Engineer: The target is a DUF3828 domain-containing protein from Bacteroidota, possibly one domain of it: MRILFALFLVSLFSCTARQPTGAVLSPSTKQERVADYQAVYTAINDYVEAIYAVKPELIARSVDTELKKIGYYFNEEKESYRDNLPMTYDQLYSLAGKWNSEGDMANEDSPREIEVFEVNDKTAVGKLTATWGIDYFQLAKVGGSWKIKHIIWQSAPRN

The starting binder is a 123-residue nanobody: QVQLQESGGGLVQPGGSLRLSCAASGDFLSIKIVGWYRQAPGHQRELVAVKSSRGSITYTESVKGRFTISRDNARKMVYLQMNSLKPEDTAVYYCNAALPIGGGIRSMFIDYWGQGTQVTVSS

In silico complex, binder last:
Amino acid sequence: MRILFALFLVSLFSCTARQPTGAVLSPSTKQERVADYQAVYTAINDYVEAIYAVKPELIARSVDTELKKIGYYFNEEKESYRDNLPMTYDQLYSLAGKWNSEGDMANEDSPREIEVFEVNDKTAVGKLTATWGIDYFQLAKVGGSWKIKHIIWQSAPRN
Amino acid sequence: QVQLQESGGGLVQPGGSLRLSCAASGDFLSIKIVGWYRQAPGHQRELVAVKSSRGSITYTESVKGRFTISRDNARKMVYLQMNSLKPEDTAVYYCNAALPIGGGIRSMFIDYWGQGTQVTVSS
């Protein structure tokens, strides 16, 4: 009885001393999260650059084709919001080719404030403050790249 | 309403030229923005060129200096002159016309699309 227990503990102790625990996984995981953060930031920047600079190819690169986008726009004449304004991927892609086509809707001084709140192994959340207001993003890593899946937005907050 | 029909596609050797035409019917003069888009098999549709009513033109980077968009209101035509064609230009080309819709969402557009014309650049 005691001889088997002693042999078991010696075996376990020897194996434990040689186990490659922790160190290999932790550094590579941290490196991957930094790269993911940069990729998420780039996807949000692609979204605003696409619209400001008339580069809809950046929508194709950054936005999932199954996009769910809904917005809230303050109507100055009625002094109230228009609610639940949907936009599909195809409408967004087309908009990016047209919105600033005259160059008078946005320029180099227009707001472009990007905040990445959280990046996980599969999902992320961020915010853009742009000329039209505020966009909140939900992103996912699909096929090795980060794509915007959901947008909820509003016109500029009122005081 | 606007209806669009493309023509002028075909097979061309690398370095060759084609001129695409887009014939419009209906209320073409109300259209503020015209454009050309293309789609290769297995790829998403991409912008090639857009021309606004004030005459501003934007090209996708890969076609700058090679392609020219133009609009003829009298003939209700949109054109794409394609020079120095490359195999990567192979796609179905779509004519696009956009009517802005007003209100609080000034940047919304109604898009009209043609049926497409095939351009194939091969050796």
């Amino acid at each position: 009885m005691r001889i088997l227990f002693a042999l078991f503990l010696v075996s376990l102790f020897s194996c434990t001393a040689r186990q490659p625990t922790g160190a290999v996984l932790s550094p590579s995981t941290k490196q991957e999260r930094v790269a993911d953060y940069q990729a998420v930031y780039t996807a949000i920047n692609d979204y605003v650059e696409a619209i400001y600079a008339v580069k809809p190819e950046l929508i194709a690169r950054s936005v999932d084709t199954e996009l769910k986008k809904i917005g809230y726009y303050f109507n100055e004449e009625k002094e109230s919001y228009r609610d639940n304004l949907p936009m599909t991927y195809d409408q967004l892609y087309s908009l990016a080719g047209k919105w600033n086509s005259e160059g008078d809707m946005a320029n180099e001084d227009s707001p472009r404030e990007i905040e990445v709140f959280e990046v996980n192994d599969k999902t992320a959340v961020g915010k853009l403050t742009a000329t039209w207001g505020i966009d909140y993003f939900q992103l996912a890593k699909v096929g090795g790249s980060w794509k915007i899946k959901h947008i909820i937005w509003q016109s500029a907050p009122r005081n | 309403q606007v209806q669009l029909q493309e023509s002028g596609g075909g097979l061309v050797q690398p370095g060759g030229s084609l001129r695409l035409s887009c014939a419009a019917s209906g209320d073409f003069l109300s259209i503020k923005i015209v454009g050309w888009y293309r789609q290769a098999p297995g790829h998403q549709r991409e912008l090639v060129a857009v021309k606004s009513s004030r005459g501003s033109i934007t090209y996708t980077e890969s076609v700058k200096g090679r392609f020219t968009i133009s609009r003829d209101n009298a003939r209700k035509m949109v054109y794409l002159q394609m020079n120095s064609l490359k195999p990567e230009d192979t796609a179905v080309y779509y004519c696009n016309a956009a009517l802005p819709i007003g209100g609080g969402i000034r940047s919304m557009f109604i898009d009209y699309w043609g049926q497409g014309t095939q351009v194939t650049v091969s050796s």

How does it sit?

Analyst: Every structure and binding effect here is a computational prediction, not a measurement. Numbering runs sequentially along each chain, without an antibody scheme.

The binder lies against the target helix bearing Y93, S94 and K98. Binder I33, Y37, N96, A98, F109 and D111 surround that lysine, while framework residues reach target P56, Y89 and Y93. In CDR2, binder S52, R54 and S56 meet a target loop at E102 and D104.

Engineer: The starting design is our incumbent. R to Y at position 54: keep or toss?

Analyst: Toss; predicted binding worsens sharply. This CDR2 arginine lies against target E102 and forms a salt bridge with target D104. With tyrosine, no reliable pose emerges. The acidic loop probably needs the positive charge.

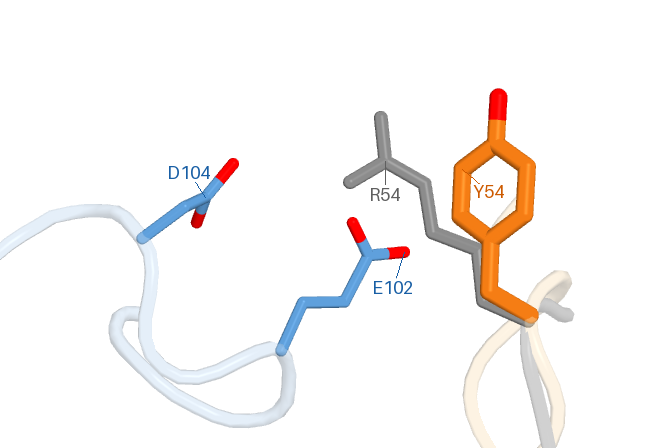
R to Y at position 54 beside target E102 and D104, with the old side chain gray, the new one orange and target residues blue. The close-ups each come from a single predicted structure, whose polar contacts are dashed; the text counts only contacts that most of the models share.

Engineer: Does T to K at position 58 gain or lose affinity?

Analyst: Neither; predicted affinity is about the same. The CDR2 threonine rests on target V54. Lysine preserves that contact and adds a hydrogen bond to the valine's backbone, perhaps too exposed to count for much. The incumbent stays.

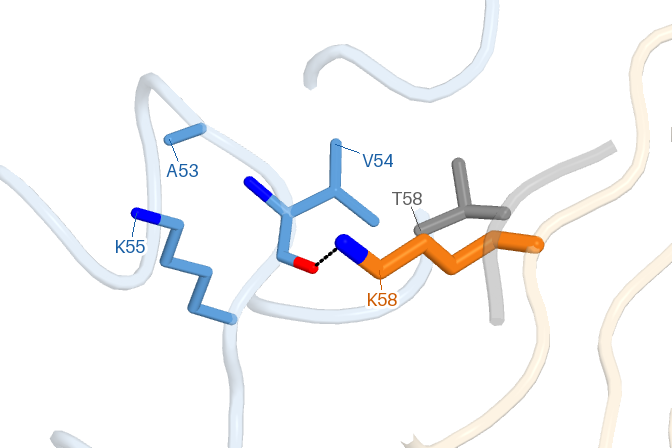
T to K at position 58, with target A53, V54 and K55.

Engineer: Suppose we introduce N to Y at position 96. What happens?

Analyst: Binding is predicted to weaken. The CDR3 asparagine hydrogen-bonds to target K98. Tyrosine does too, and touches target S94, while CDR3 picks up contacts with target Y73 and M105. But binder Y37 loses its hydrogen bond to K98, and binder S56 its bond to target E102. The ring may crowd the lysine's surroundings.

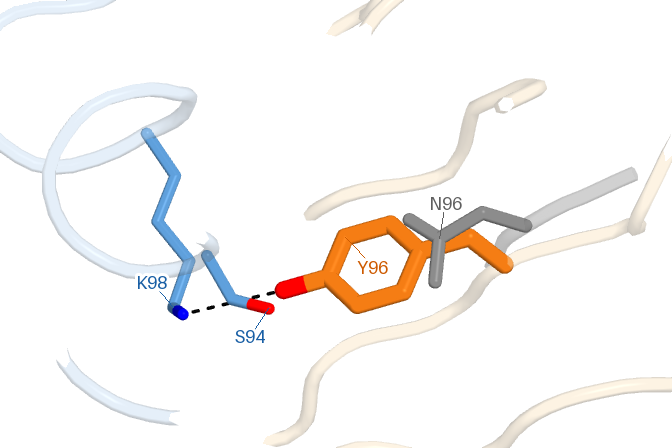
N to Y at position 96, with target S94 and K98.

Engineer: Is D to Q at position 111 an upgrade?

Analyst: No, a large predicted downgrade, with no trustworthy pose. This CDR3 aspartate hydrogen-bonds to target S94 and pairs with target K98. Glutamine is longer and neutral, so it cannot supply that salt bridge.

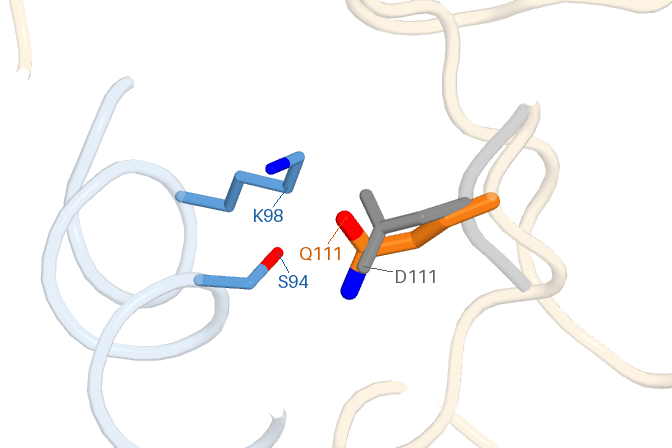
D to Q at position 111, laid onto the earlier design's pose, with target S94 and K98.

Engineer: Would N to D at position 96 compromise the hold?

Analyst: Yes, the modelled hold loosens. The hydrogen bond to target K98 becomes a salt bridge, and binder Q44 reaches target T65. However, binder R45 loses its backbone hydrogen bond with target Y93, and binder S52 its packing against target E102. With binder D111 already pairing with the lysine, a second acid may be hard to accommodate.

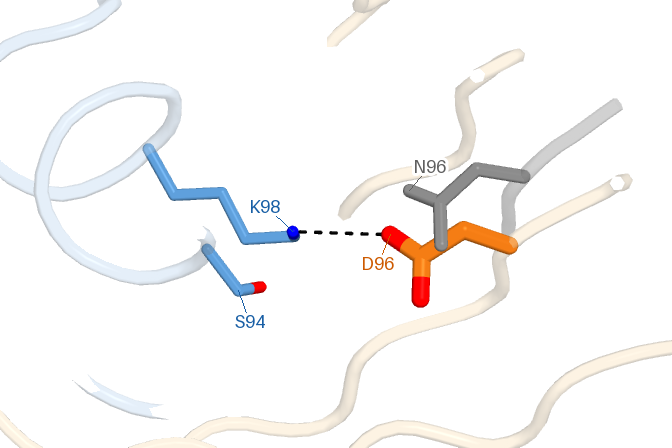
N to D at position 96, with target S94 and K98.

Engineer: N to F at position 96: keep or toss?

Analyst: Toss; predicted binding worsens. Phenylalanine leans on target K98 but cannot hydrogen-bond to it. Despite new contacts with target Y73, Y89 and E102, binder Y37, R45 and S56 all lose hydrogen bonds. Together, the three replacements suggest this spot suits a small, neutral, polar side chain.

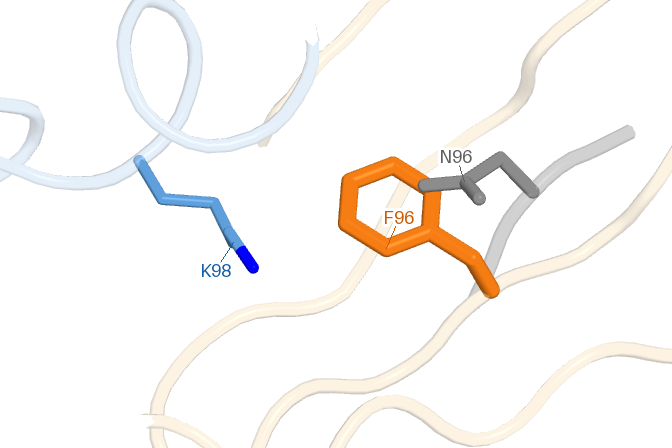
N to F at position 96, with target K98.

Engineer: Does S to Y at position 52 gain or lose affinity?

Analyst: It loses a great deal of predicted affinity, and the pose becomes uncertain. The CDR2 serine nestles against target E102 and hydrogen-bonds to it. Tyrosine also has a hydroxyl, but on a ring probably too large for this space.

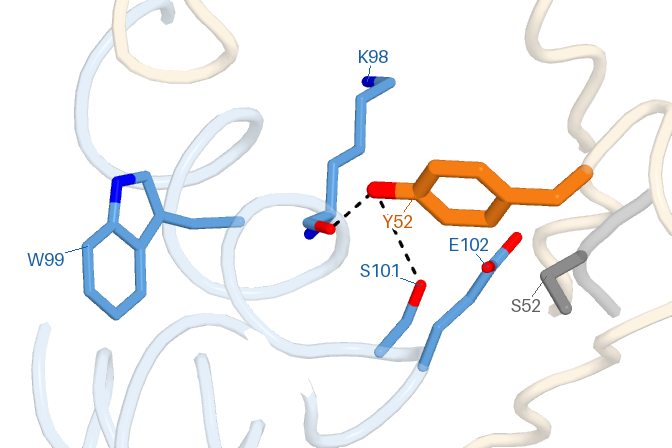
S to Y at position 52, with target K98, W99, S101 and E102.

Engineer: Suppose we make S to K at position 53.

Analyst: Little change is predicted. Serine and lysine alike only graze target E102 from this CDR2 position. An opposite charge nearby apparently offers little without a direct pairing, so we keep serine.

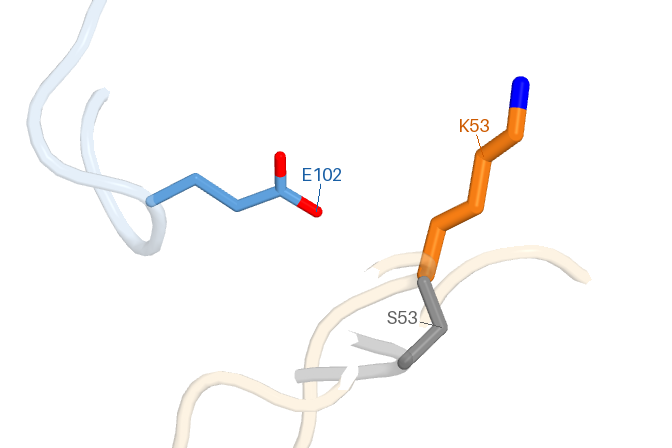
S to K at position 53, with target E102.

Engineer: Is S to L at position 52, with R to N at position 54, an upgrade?

Analyst: No, a steep predicted downgrade, without a dependable pose. Leucine lacks serine's hydroxyl for target E102, and asparagine lacks arginine's charge for target D104. Either loss could matter; this round cannot separate them.

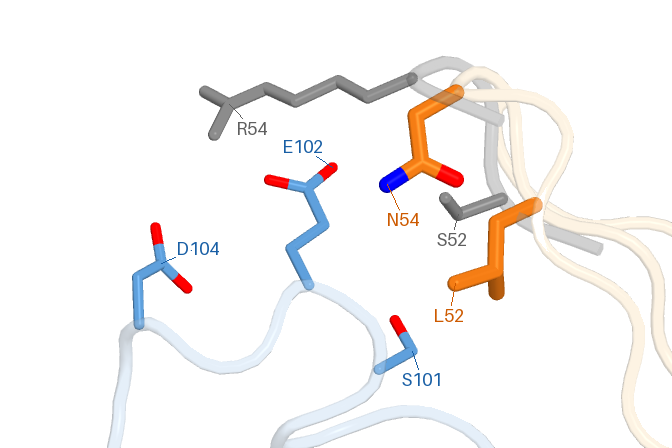
S to L at position 52 and R to N at position 54, with target S101, E102 and D104.

Engineer: Would I to G at position 33, with S to T at position 107, compromise the hold?

Analyst: Yes, severely in the prediction, which finds no convincing pose. The CDR1 isoleucine packs against target K98, and the CDR3 serine touches and hydrogen-bonds to target W99. Glycine removes a whole hydrophobic side chain, while threonine adds only a methyl group, but neither change is isolated.

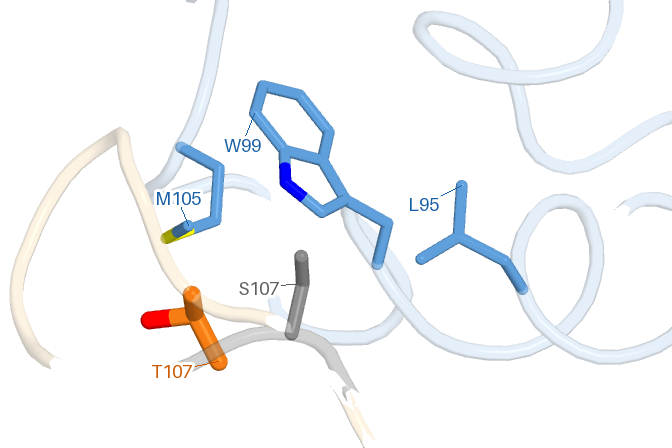
S to T at position 107, one of the two changes, with target L95, W99 and M105.

Engineer: M to Y at position 108: keep or toss?

Analyst: Keep; predicted binding improves. The CDR3 methionine scarcely reaches target M87, whereas tyrosine lies against target Q91 and hydrogen-bonds to it. Elsewhere in CDR3, G102 gains a backbone hydrogen bond with target Y73, and I105 meets target Y73 and W153, though framework R45 loses its bond with target Y93. The polar-tipped ring may help seat the loop. This becomes the incumbent.

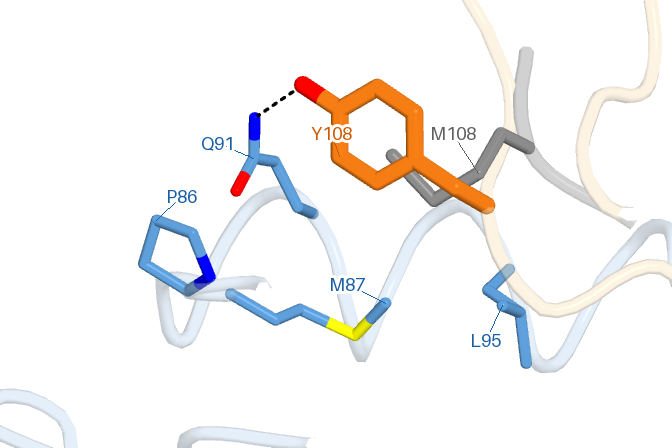
M to Y at position 108, with target P86, M87, Q91 and L95.

Engineer: Does F to E at position 109 gain or lose affinity?

Analyst: Predicted affinity falls heavily, and no pose is credible. This CDR3 phenylalanine covers target L95, K98 and W99. Glutamate might seem a partner for the lysine, but it probably puts a charge where the helix offers mostly nonpolar surface.

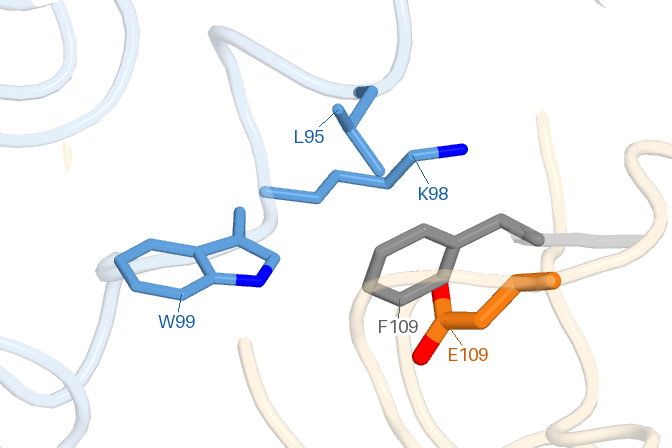
F to E at position 109, with target L95, K98 and W99.

Engineer: Suppose we introduce R to F at position 106.

Analyst: Binding is predicted to improve. In the incumbent, this CDR3 arginine pairs with target D104, touches M105 and hydrogen-bonds to the W99 backbone. Phenylalanine instead settles among target Y73, W132, W153 and S155. Binder I105 shifts from target Y73 and W153 to W99 and T131, and binder G102 loses its hydrogen bond. Packing among aromatic rings apparently outweighs the lost polar contacts. This is the new incumbent.

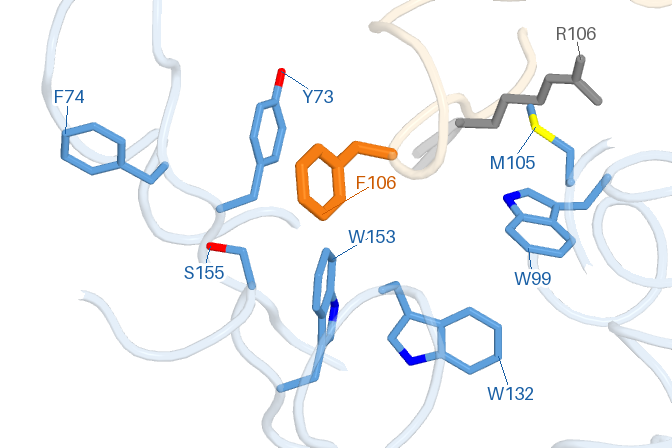
R to F at position 106, with target Y73, F74, W99, M105, W132, W153 and S155.

Engineer: Is R to Y at position 54, with F to M at position 106, an upgrade?

Analyst: No, a large predicted downgrade. Tyrosine still touches target E102 but gives up arginine's salt bridges to E102 and D104. Methionine keeps the three aromatic neighbors but misses target S155, and binder I105 and F109 lose their packing on target W99. The tyrosine change fares badly alone in the first round, so it is a plausible cause; methionine's share is unknown.

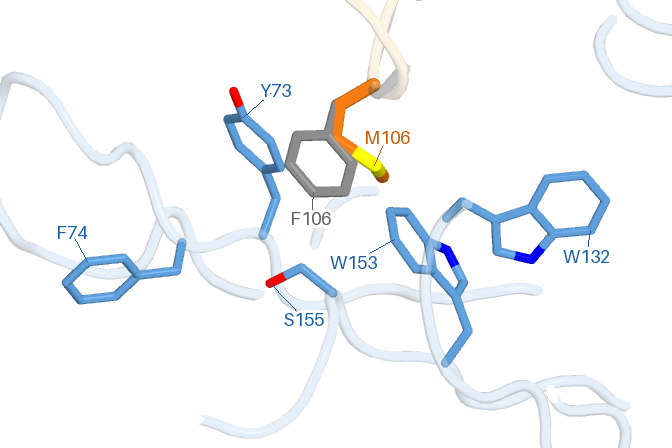
F to M at position 106, one of the two changes, with target Y73, F74, W132, W153 and S155.

Engineer: Would T to V at position 58, with S to T at position 107, compromise the hold?

Analyst: Unlikely; the modelled hold tightens. Valine swaps a hydroxyl for a methyl, keeping target V54 and adding S101, which plausibly suits this partly nonpolar spot. At 107, both the incumbent's serine and the new threonine only brush target L95, W99 and M105. Binder F109 trades target W99 for L95, and binder S56 loses its hydrogen bond to target E102. Neither change earns sole credit, and both join the incumbent.

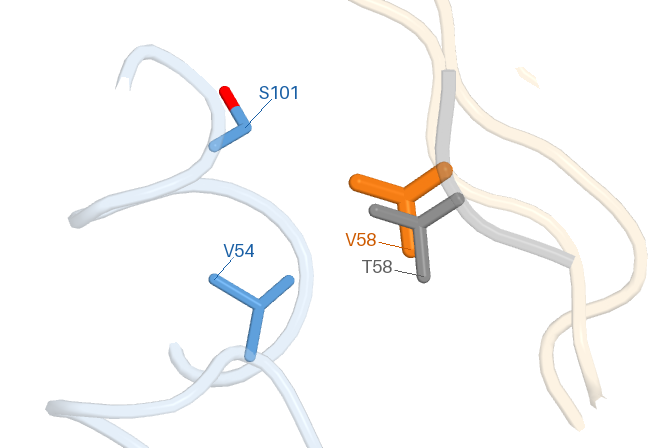
T to V at position 58, one of the two changes, with target V54 and S101.

Engineer: F to G at position 106: keep or toss?

Analyst: Toss; predicted binding worsens. Glycine makes a backbone hydrogen bond with target Y73, and binder I105 reaches target W132, but the ring's packing against target Y73, W132, W153 and S155 is gone. That supports the inference that filling this patch matters.

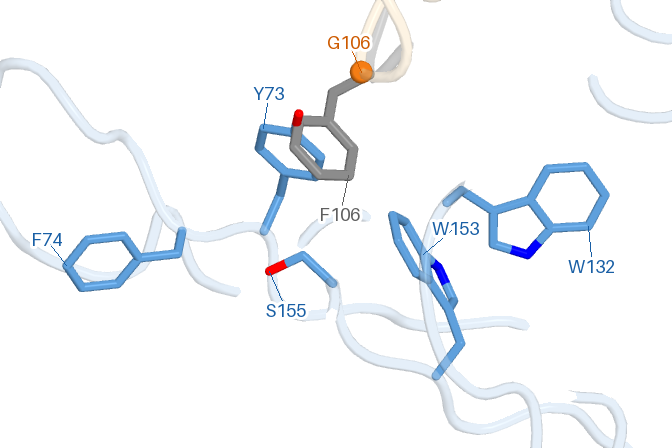
F to G at position 106, with target Y73, F74, W132, W153 and S155.

Engineer: Does G to W at position 104, with T to R at position 107, gain or lose affinity?

Analyst: It loses much of its predicted affinity. Tryptophan, like glycine, hardly touches target M105, though arginine now packs against it. Binder I105 loses both its packing and backbone hydrogen bond with target W99, and binder F109 leaves target L95. The added bulk may distort CDR3, but the blame cannot be divided.

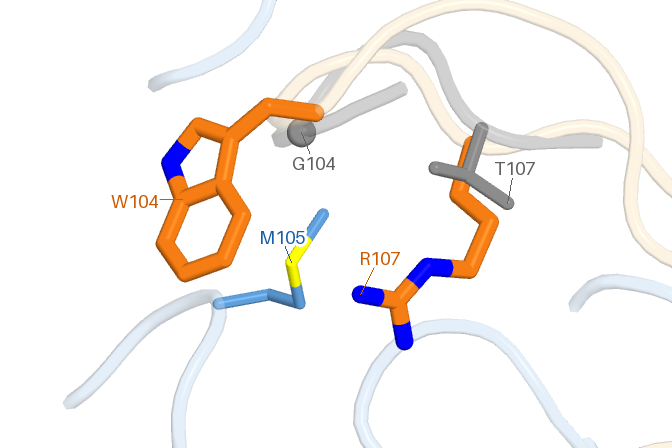
G to W at position 104 and T to R at position 107, with target M105.

Engineer: Suppose we combine A to L at position 98 with D to E at position 111.

Analyst: Binding is predicted to weaken drastically, leaving no reliable pose. Binder A98 sits against target K98, while binder D111 links target S94 and K98. Both CDR3 replacements are larger, and glutamate retains the charge, so poor fit from either is a reasonable guess.

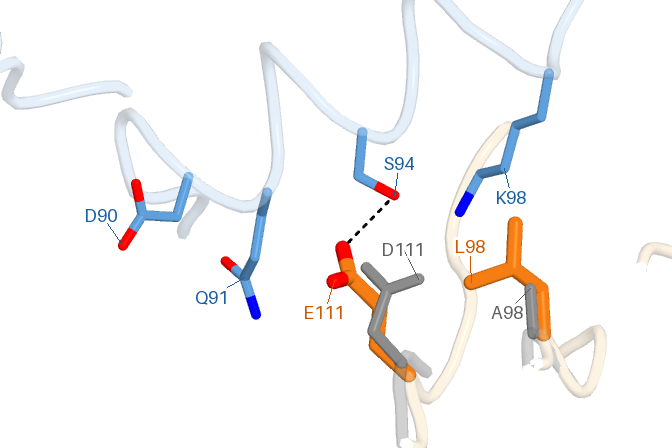
A to L at position 98 and D to E at position 111, with target D90, Q91, S94 and K98.

Engineer: Which design comes out best overall?

Analyst: The one carrying T to V at position 58, R to F at position 106, S to T at position 107 and M to Y at position 108. Its predicted binding is far better than the start's, with a confidently modelled interface: QVQLQESGGGLVQPGGSLRLSCAASGDFLSIKIVGWYRQAPGHQRELVAVKSSRGSIVYTESVKGRFTISRDNARKMVYLQMNSLKPEDTAVYYCNAALPIGGGIFTYFIDYWGQGTQVTVSS

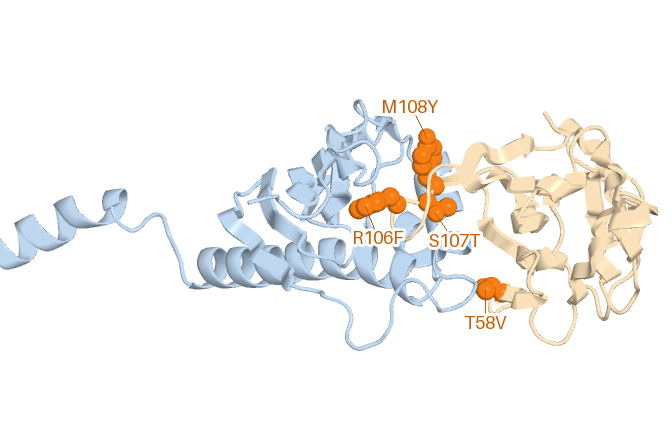
The final complex, with the target pale blue, the binder pale orange and side chains that differ from the start as orange spheres.

Engineer: So what does this target want from a binder?

Analyst: The predictions favor a close fit around target K98: a small neutral amide at binder 96, aspartate at 111 and phenylalanine at 109, with I33, Y37 and A98 completing the surround. For the acidic loop at target E102 and D104, they favor serine at binder 52 and arginine at 54. For the aromatic patch of target Y73, W132 and W153, they favor phenylalanine at binder 106.

Tyrosine at binder 108 is also favored, although its contact with target Q91 is not prominent in the final model. Valine at 58 and threonine at 107 are supported only as a pair.

The predictions argue against bulk at binder 52 or 96, an acid at 96 or 109, losing the charge at 54 or 111, and stripping the side chain from 106. An added hydrogen bond or salt bridge is no guarantee of better predicted binding, especially when established contacts give way.